Q: How does a small binder hold on to a surface where positive and negative side chains sit side by side, with only a few nonpolar ones among them? The site is on ribosomal RNA small subunit methyltransferase D from Gammaproteobacteria, and the design is a 63-residue minibinder.

Target: MRRQSRSKPPTEGSIRIIGGDWRGRKLHFPITDGLRPTGDRVRETLFNWLAPHIAGARCLDAFAGSGALGLEALSRGAAHCQFLDPQREVTSALQNNLSLLKAQAGTVTQASALEWLSRSVEPFDIVFIDPPFESELYEPTLKLLLERSLLADGGWLYLESARDRQLPMPEGLRLHRDKVAGQTRYQLWQHSR

Starting binder: SLEEILAALIRERDETGARDLEAEDRGDREEEERLDAELRRLRPAIKRVEDAIAEQEERERAQ

Co-folded model of the target and the binder:
């Protein structure tokens, strides 16, 4: 008896922008290793938290992937978003999506977060940290952000991780929001000082 | 119309989200859980209406 034991994974994923100027727009991105867009529930909650702070903000999407977080931020009135991803396929798709949206406030750079942050000089008001859940990128990225003063005083850090992951957080960050959705833990931290 | 239904659902989602943030700020865990359940219901409802609008527009173009 023949059994259907697999289906081909999709080669393309999609996200839908939830709020702001681009609400309802559906955007496509390539499915690559390690790419996992933040779910609608998590994005909705995050941007409810950020609503008083997003207009005019300089944002960093340090592990951009589909760009779901940075694109939502721009849609809701962020002044600028820097998108980083080391994969050319990902950054090309992001650039195409920014062009489709006629977004002039987004900058896409093919780079690792660690490489780019080692050379950056201007602070951000809001930083999104969403690397692959099993990665070792959390601690060194957070360390660079604070040591090099790349998160502004009073600025906000979004952290997305596996539900049960314990992350040592550097001094200068105060936990503001902490929730779980399924196997995802998502947190908002504020830089005090 | 589907567009009117969508607008009403989006208003309800936005109002529910605002109340959820207020409940979170005052530490009202029971109200947070109640409002989160409402948002869980609204998300797929909004998605279904958005998809239905897109499907209706596609059919109208094909005719």
């Amino acid at each position: 008896m023949r059994r259907q034991s697999r289906s081909k994974p999709p080669t393309e994923g999609s996200i839908r922008i939830i709020g702001g100027d681009w609400r309802g727009r559906k955007l496509h991105f390539p499915i690559t290793d390690g790419l996992r867009p933040t779910g609608d529930r998590v994005r909705e909650t995050l941007f409810n938290w950020l609503a008083p702070h997003i207009a005019g903000a300089r944002c960093l999407d340090a592990f951009a992937g589909s760009g779901a977080l940075g694109l939502e931020a721009l849609s809701r009135g962020a002044a600028h978003c820097q998108f980083l991803d080391p994969q050319r396929e990902v950054t090309s798709a992001l650039q195409n999506n920014l062009s489709l949206l006629k977004a002039q406030a987004g900058t896409v750079t093919q780079a690792s977060a660690l490489e780019w942050l080692s050379r950056s000089v201007e602070p951000f008001d809001i930083v999104f940290i969403d690397p692959p859940f099993e990665s070792e990128l959390y601690e060194p990225t957070l360390k660079l952000l604070l040591e090099r003063s790349l998160l502004a005083d009073g600025g906000w850090l979004y952290l997305e991780s596996a539900r049960d992951r314990q992350l040592p957080m550097p001094e200068g960050l105060r936990l503001h929001r902490d929730k779980v959705a399924g196997q995802t833990r998502y947190q908002l931290w504020q830089h005090s000082r | 119309s589907l567009e009117e239904i969508l607008a009403a659902l989006i208003r309800e989602r936005d109002e529910t989200g605002a109340r959820d943030l207020e409940a979170e700020d005052r530490g009202d865990r029971e109200e947070e859980e109640r409002l989160d359940a409402e948002l869980r219901r609204l998300r797929p409802a909004i998605k279904r209406v958005e998809d239905a609008i897109a499907e209706q527009e596609e059919r109208e173009r094909a005719q």

A: It has to match charges locally, since a side chain drawn to one target residue may be repelled by its neighbor. Here two binder helices face the site. All the structures and binding outcomes we discuss are computed, and none is measured. Each round mutates the parent, meaning the best design so far.

Q: What does Ile10 to Val do in the binder's first helix?

A: It is expected to help, and it is kept. Both side chains rest against target Arg23, so the contacts don't explain the preference for the smaller one.

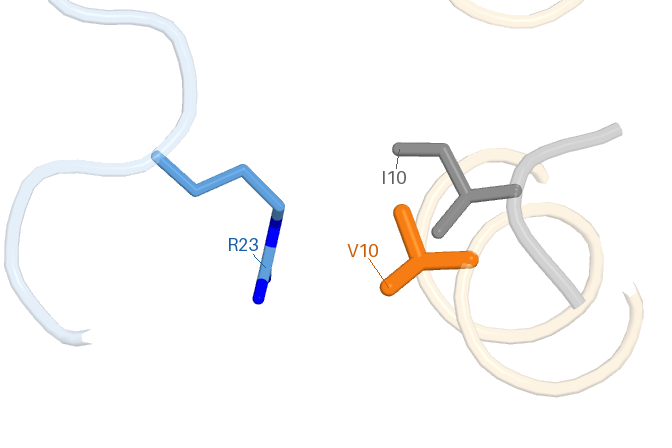
Ile10 to Val beside target Arg23, with the old side chain gray, the new one orange and target residues blue. Dashes in these pictures mark polar contacts in a single prediction; a bond that most other predictions lack is treated as absent in the text.

Q: What about Arg13 to His together with Lys47 to Tyr, one in each helix?

A: Predicted affinity rises sharply, and both enter the parent. Arg13 hydrogen-bonds to the backbone of target Ile18, whereas His13 touches and hydrogen-bonds to target Glu44. Lys47, paired with target Asp40 in the starting model, only grazes target Arg16; Tyr47 lies against Arg16 and hydrogen-bonds to Asp40. Binder Glu50 also gains contact with target Arg23, and binder Asp51 a salt bridge to target Lys26. This round alone cannot divide the credit.

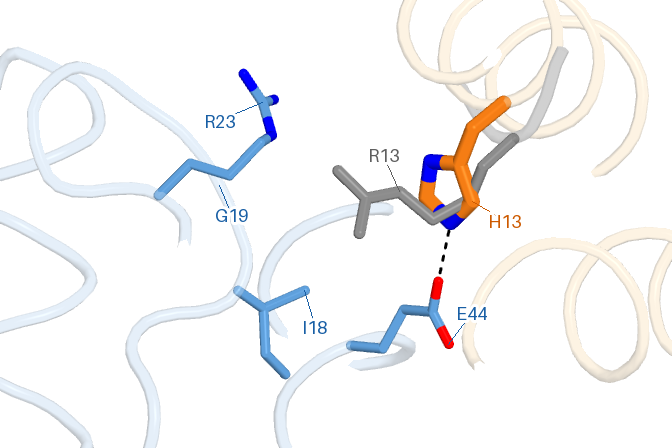
Arg13 to His, with target Ile18, Gly19, Arg23 and Glu44.

Q: How does Tyr47 to Phe fare?

A: It scores below the parent, so Tyr stays. The ring still meets target Arg16 and touches target Asp40, but without a hydroxyl it cannot hydrogen-bond to that carboxylate. The bond probably contributes.

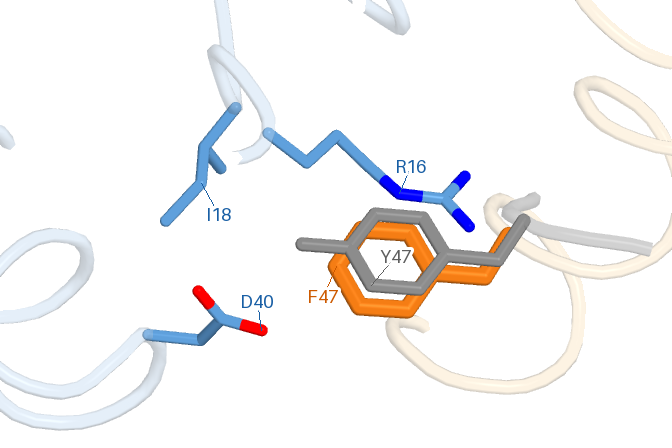
Tyr47 to Phe, with target Arg16, Ile18 and Asp40.

Q: And Gly17 to Thr in the first helix, with Asp51 to Glu in the second?

A: The pair is predicted to be very damaging and is dropped. In the parent, the backbone of Gly17 hydrogen-bonds to target Asn48, and Asp51 bridges target Arg16 and Lys26. The variant cannot be placed reliably. Threonine might crowd a close approach, or the longer acid might fit poorly, but neither can be singled out.

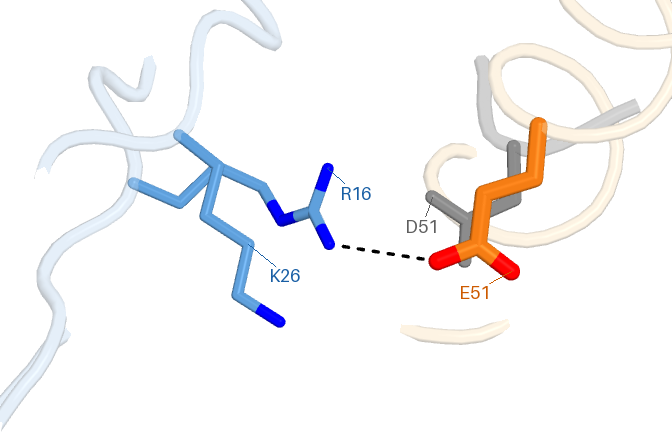
Asp51 to Glu, with target Arg16 and Lys26.

Q: What follows from Glu24 to Arg in the first helix?

A: Predicted affinity falls steeply, and the parent stands. Glu24 hydrogen-bonds to target Trp49 and forms salt bridges with target Arg177 and Lys179. An arginine there would face two positive charges, which may be why the binder is modelled in a different position. In that arrangement, Arg24 hydrogen-bonds to the backbone of target Asp21 and lies against the like-charged target Arg23.

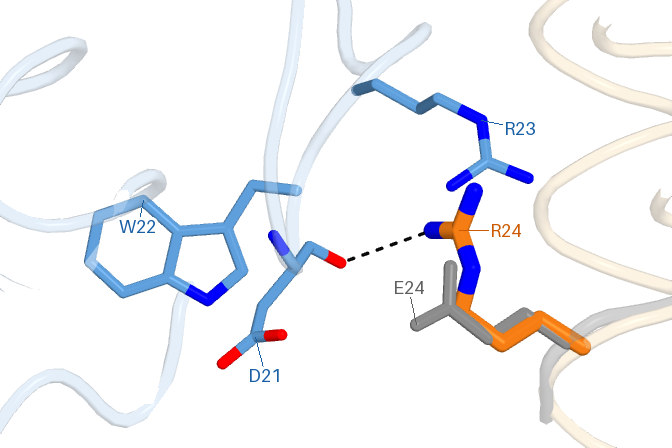
Glu24 to Arg, with the old binder overlaid on the new pose near target Asp21, Trp22 and Arg23.

Q: Back at binder position 10, what does Val10 to Asp do?

A: It is expected to hurt, so Val remains. Asp10 and binder Glu50 both form salt bridges with target Arg23, replacing the packing that Val10 and Glu50 supply in the parent. Exposed charges are already well solvated by water, so the new pairs may not repay the lost packing.

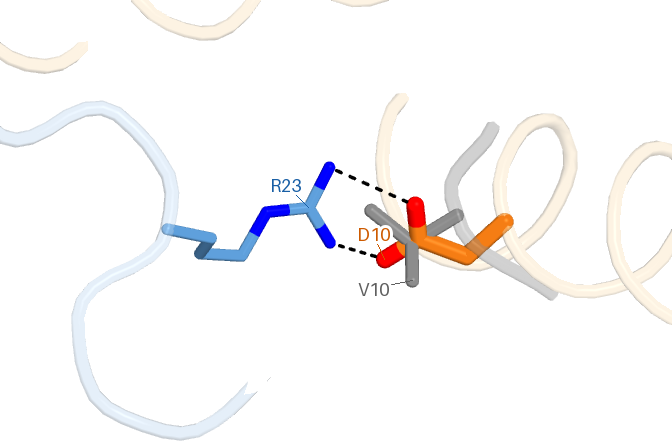
Val10 to Asp, beside target Arg23.

Q: And Leu21 to Asp, further along that helix?

A: This scores far below the parent and is discarded. Leu21 nestles against target Trp49 and Pro52, a nonpolar patch. The variant has no dependable bound structure, but a carboxylate would plausibly be costly to bury against those rings.

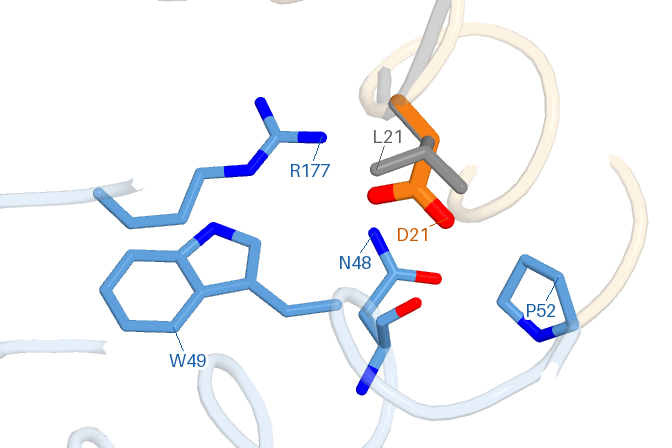
Leu21 to Asp, overlaid on the parent's pose, with target Asn48, Trp49, Pro52 and Arg177.

Q: In the second helix, how does Arg43 to Tyr turn out?

A: Predicted affinity drops a long way, so Arg is retained. Arg43 touches target Asp40 and forms a salt bridge with target Glu44. Tyrosine contacts target Ile18 and Glu44 but brings no charge. Its neighbors change too: binder His13 loses Glu44, and binder Tyr47 moves its hydrogen bond from Asp40 to Glu44. The new packing apparently cannot replace that polar network.

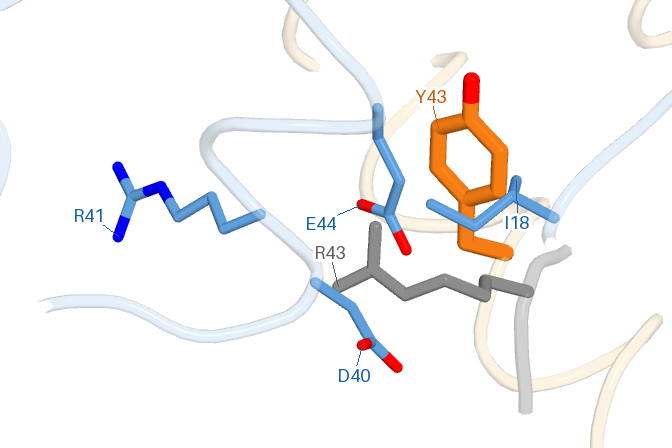
Arg43 to Tyr, with target Ile18, Asp40, Arg41 and Glu44.

Q: What about Arg43 to Asp?

A: It is predicted to be severely damaging and is not kept. The salt bridge to target Glu44 gives way to two negative charges close together, which likely repel. Binder Tyr47 also loses its hydrogen bond to target Asp40.

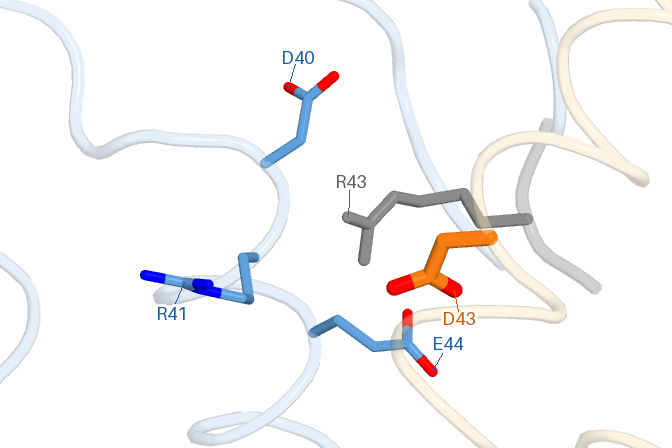
Arg43 to Asp, with target Asp40, Arg41 and Glu44.

Q: How does Asp51 to Asn compare with the parent?

A: It scores below it, and Asp stays. Salt bridges to target Arg16 and Lys26 are replaced by a hydrogen bond to Arg16. Because the two side chains are nearly the same size, the missing charge is the likely cause.

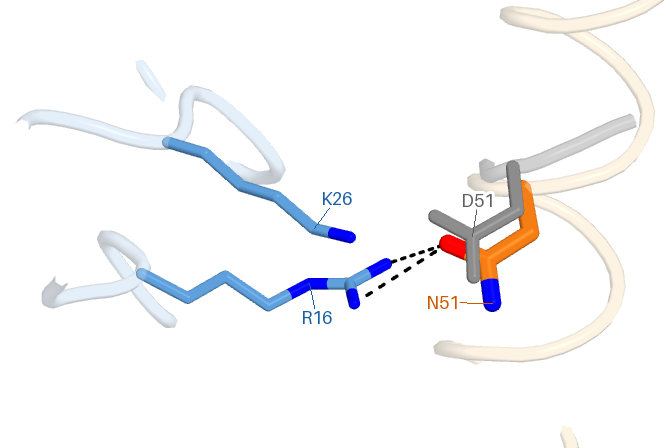
Asp51 to Asn, with target Arg16 and Lys26.

Q: What happens with His13 to Arg, which restores the starting residue?

A: Predicted affinity rises, making this the new parent. Position 13 gives up target Glu44 and regains its hydrogen bond to the backbone of target Ile18, despite the positive target Arg23 nearby. Binder Glu50 switches from packing against Arg23 to a salt bridge with it, which may ease that repulsion. This design differs from the first round's only by Lys47 to Tyr, so the large predicted gain in the second round can now be traced to the tyrosine.

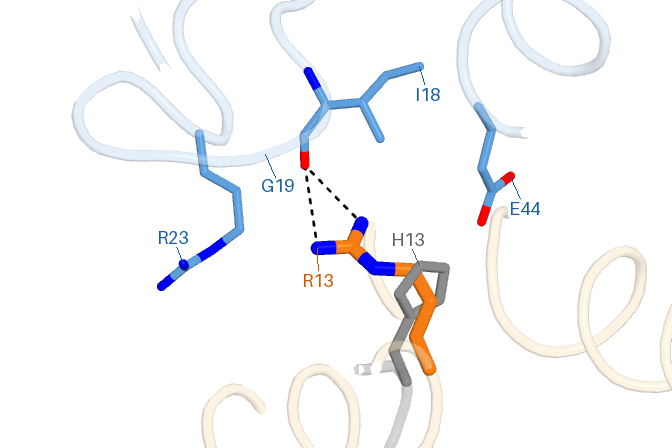
His13 to Arg, with target Ile18, Gly19, Arg23 and Glu44.

Q: From there, what do Arg13 to Glu and Arg43 to Gln do together?

A: They are expected to hurt badly, and neither is carried forward. Glu13 pairs with target Arg23, but loses the backbone hydrogen bond and sits near the negative target Glu44. Gln43 offers Glu44 a hydrogen bond in place of a salt bridge. Binder Glu50 also shifts its packing from target Gly24 to Arg23. Removing both positive charges around Glu44 is a plausible cause, though each mutation's share is unknown.

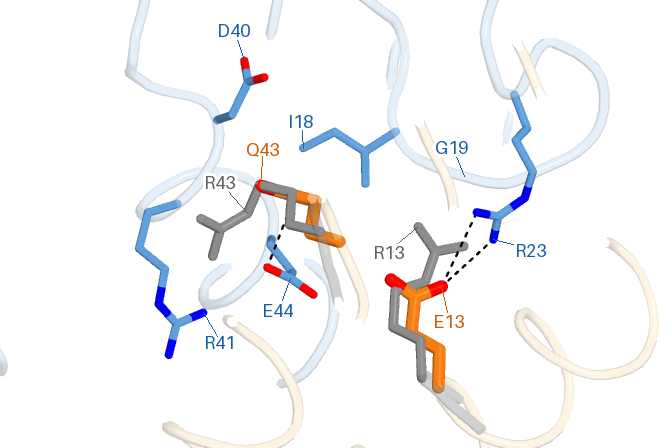
Arg13 to Glu and Arg43 to Gln, with target residues including Ile18, Arg23 and Glu44.

Q: And Arg43 to Glu with Tyr47 to Asn?

A: The combination scores far below the parent and is set aside. Glu43 puts a negative charge near target Asp40 and Glu44, where arginine supplies a positive one. Asn47 touches and hydrogen-bonds to target Arg16 but no longer engages Asp40. Either change could contribute.

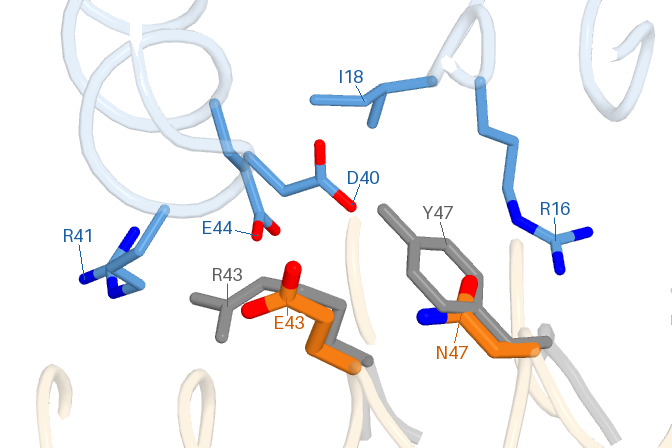
Arg43 to Glu and Tyr47 to Asn, with target residues including Arg16, Asp40 and Glu44.

Q: What about Arg43 to Asn with Tyr47 to Lys?

A: Predicted affinity falls heavily, leaving the parent unchanged. The variant's placement is too uncertain to read contacts from. It lacks both the arginine that pairs with target Glu44 and the ring that spans target Arg16 and Asp40, and a positive charge one helical turn along seems no substitute.

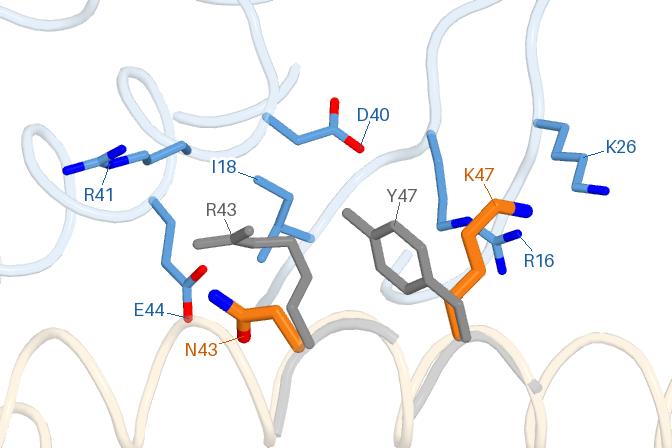
Arg43 to Asn and Tyr47 to Lys, overlaid on the parent's pose near target Arg16, Asp40 and Glu44.

Q: How does Tyr47 to Asp do alone?

A: It is predicted to be highly damaging, so Tyr remains. Asp47 keeps contact with target Arg16 and adds a salt bridge to it, but sets a negative charge beside target Asp40, where tyrosine makes a hydrogen bond. A neutral ring with a hydroxyl appears to suit both neighbors, while an acid suits only one.

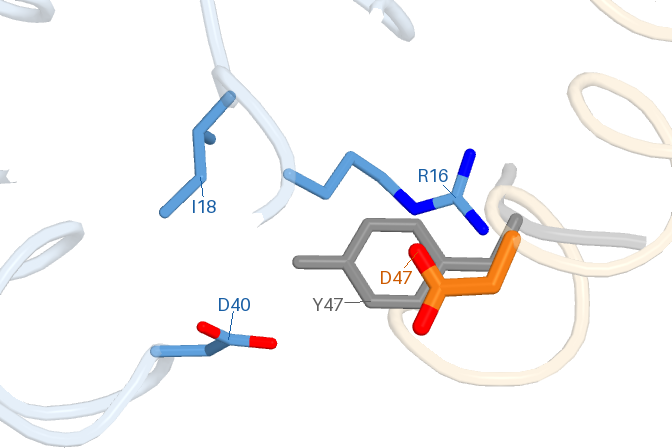
Tyr47 to Asp, with target Arg16, Ile18 and Asp40.

Q: What comes of Asp36 to His with Glu50 to Gln, both in the second helix?

A: The variant scores far below the parent and is rejected. In the parent, Asp36 only brushes target Lys179, while Glu50 forms salt bridges with target Arg16 and Arg23 and rests on target Gly24. That makes Glu50 the likelier loss, but with two mutations and no trustworthy bound structure, the cause stays open.

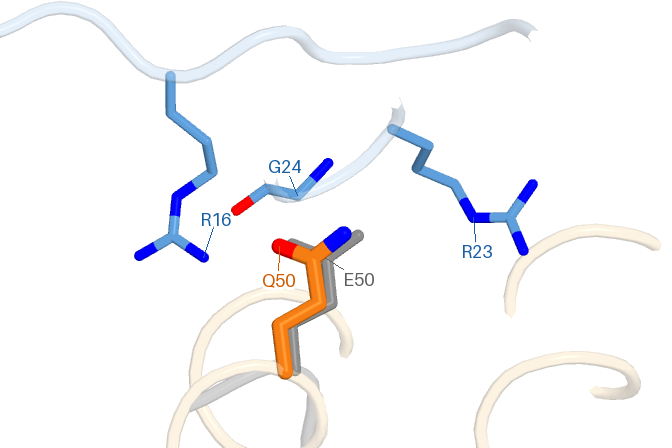
Glu50 to Gln, overlaid on the parent's pose, with target Arg16, Arg23 and Gly24.

Q: Which design comes out best overall?

A: The one from the eleventh round, whose net mutations are Ile10 to Val and Lys47 to Tyr. It scores far above the start, and its interface is predicted with confidence.

Best binder: SLEEILAALVRERDETGARDLEAEDRGDREEEERLDAELRRLRPAIYRVEDAIAEQEERERAQ

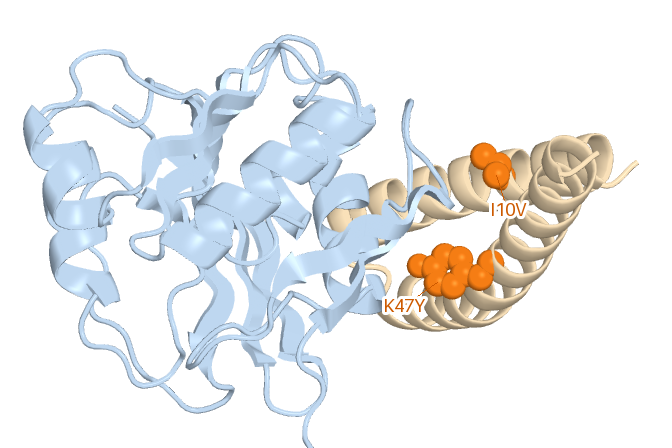
The whole complex, with the target pale blue, the binder pale orange, and the changed side chains, Val10 and Tyr47, as orange spheres.

Q: So what does this target want from a binder?

A: On the binder's second helix, the predictions favor Tyr47, with its ring against target Arg16 and its hydroxyl toward target Asp40. They favor a positive Arg43 facing target Glu44 and a negative Asp51 facing target Arg16 and Lys26. An acid at binder position 50 probably matters too, although no single mutation isolates it.

On the first helix, they favor a small nonpolar Val10 against target Arg23, Arg13 reaching the backbone of target Ile18, a hydrophobic Leu21 on target Trp49 and Pro52, and an acidic Glu24 by target Arg177 and Lys179. Keeping binder Gly17 is the cautious choice.

They disfavor acids at binder positions 10, 21, 43 and 47, a positive charge at 24, and loss of the charge at 43 or 51. A new salt bridge is not enough to raise predicted affinity here when it displaces packing or brings a like charge alongside.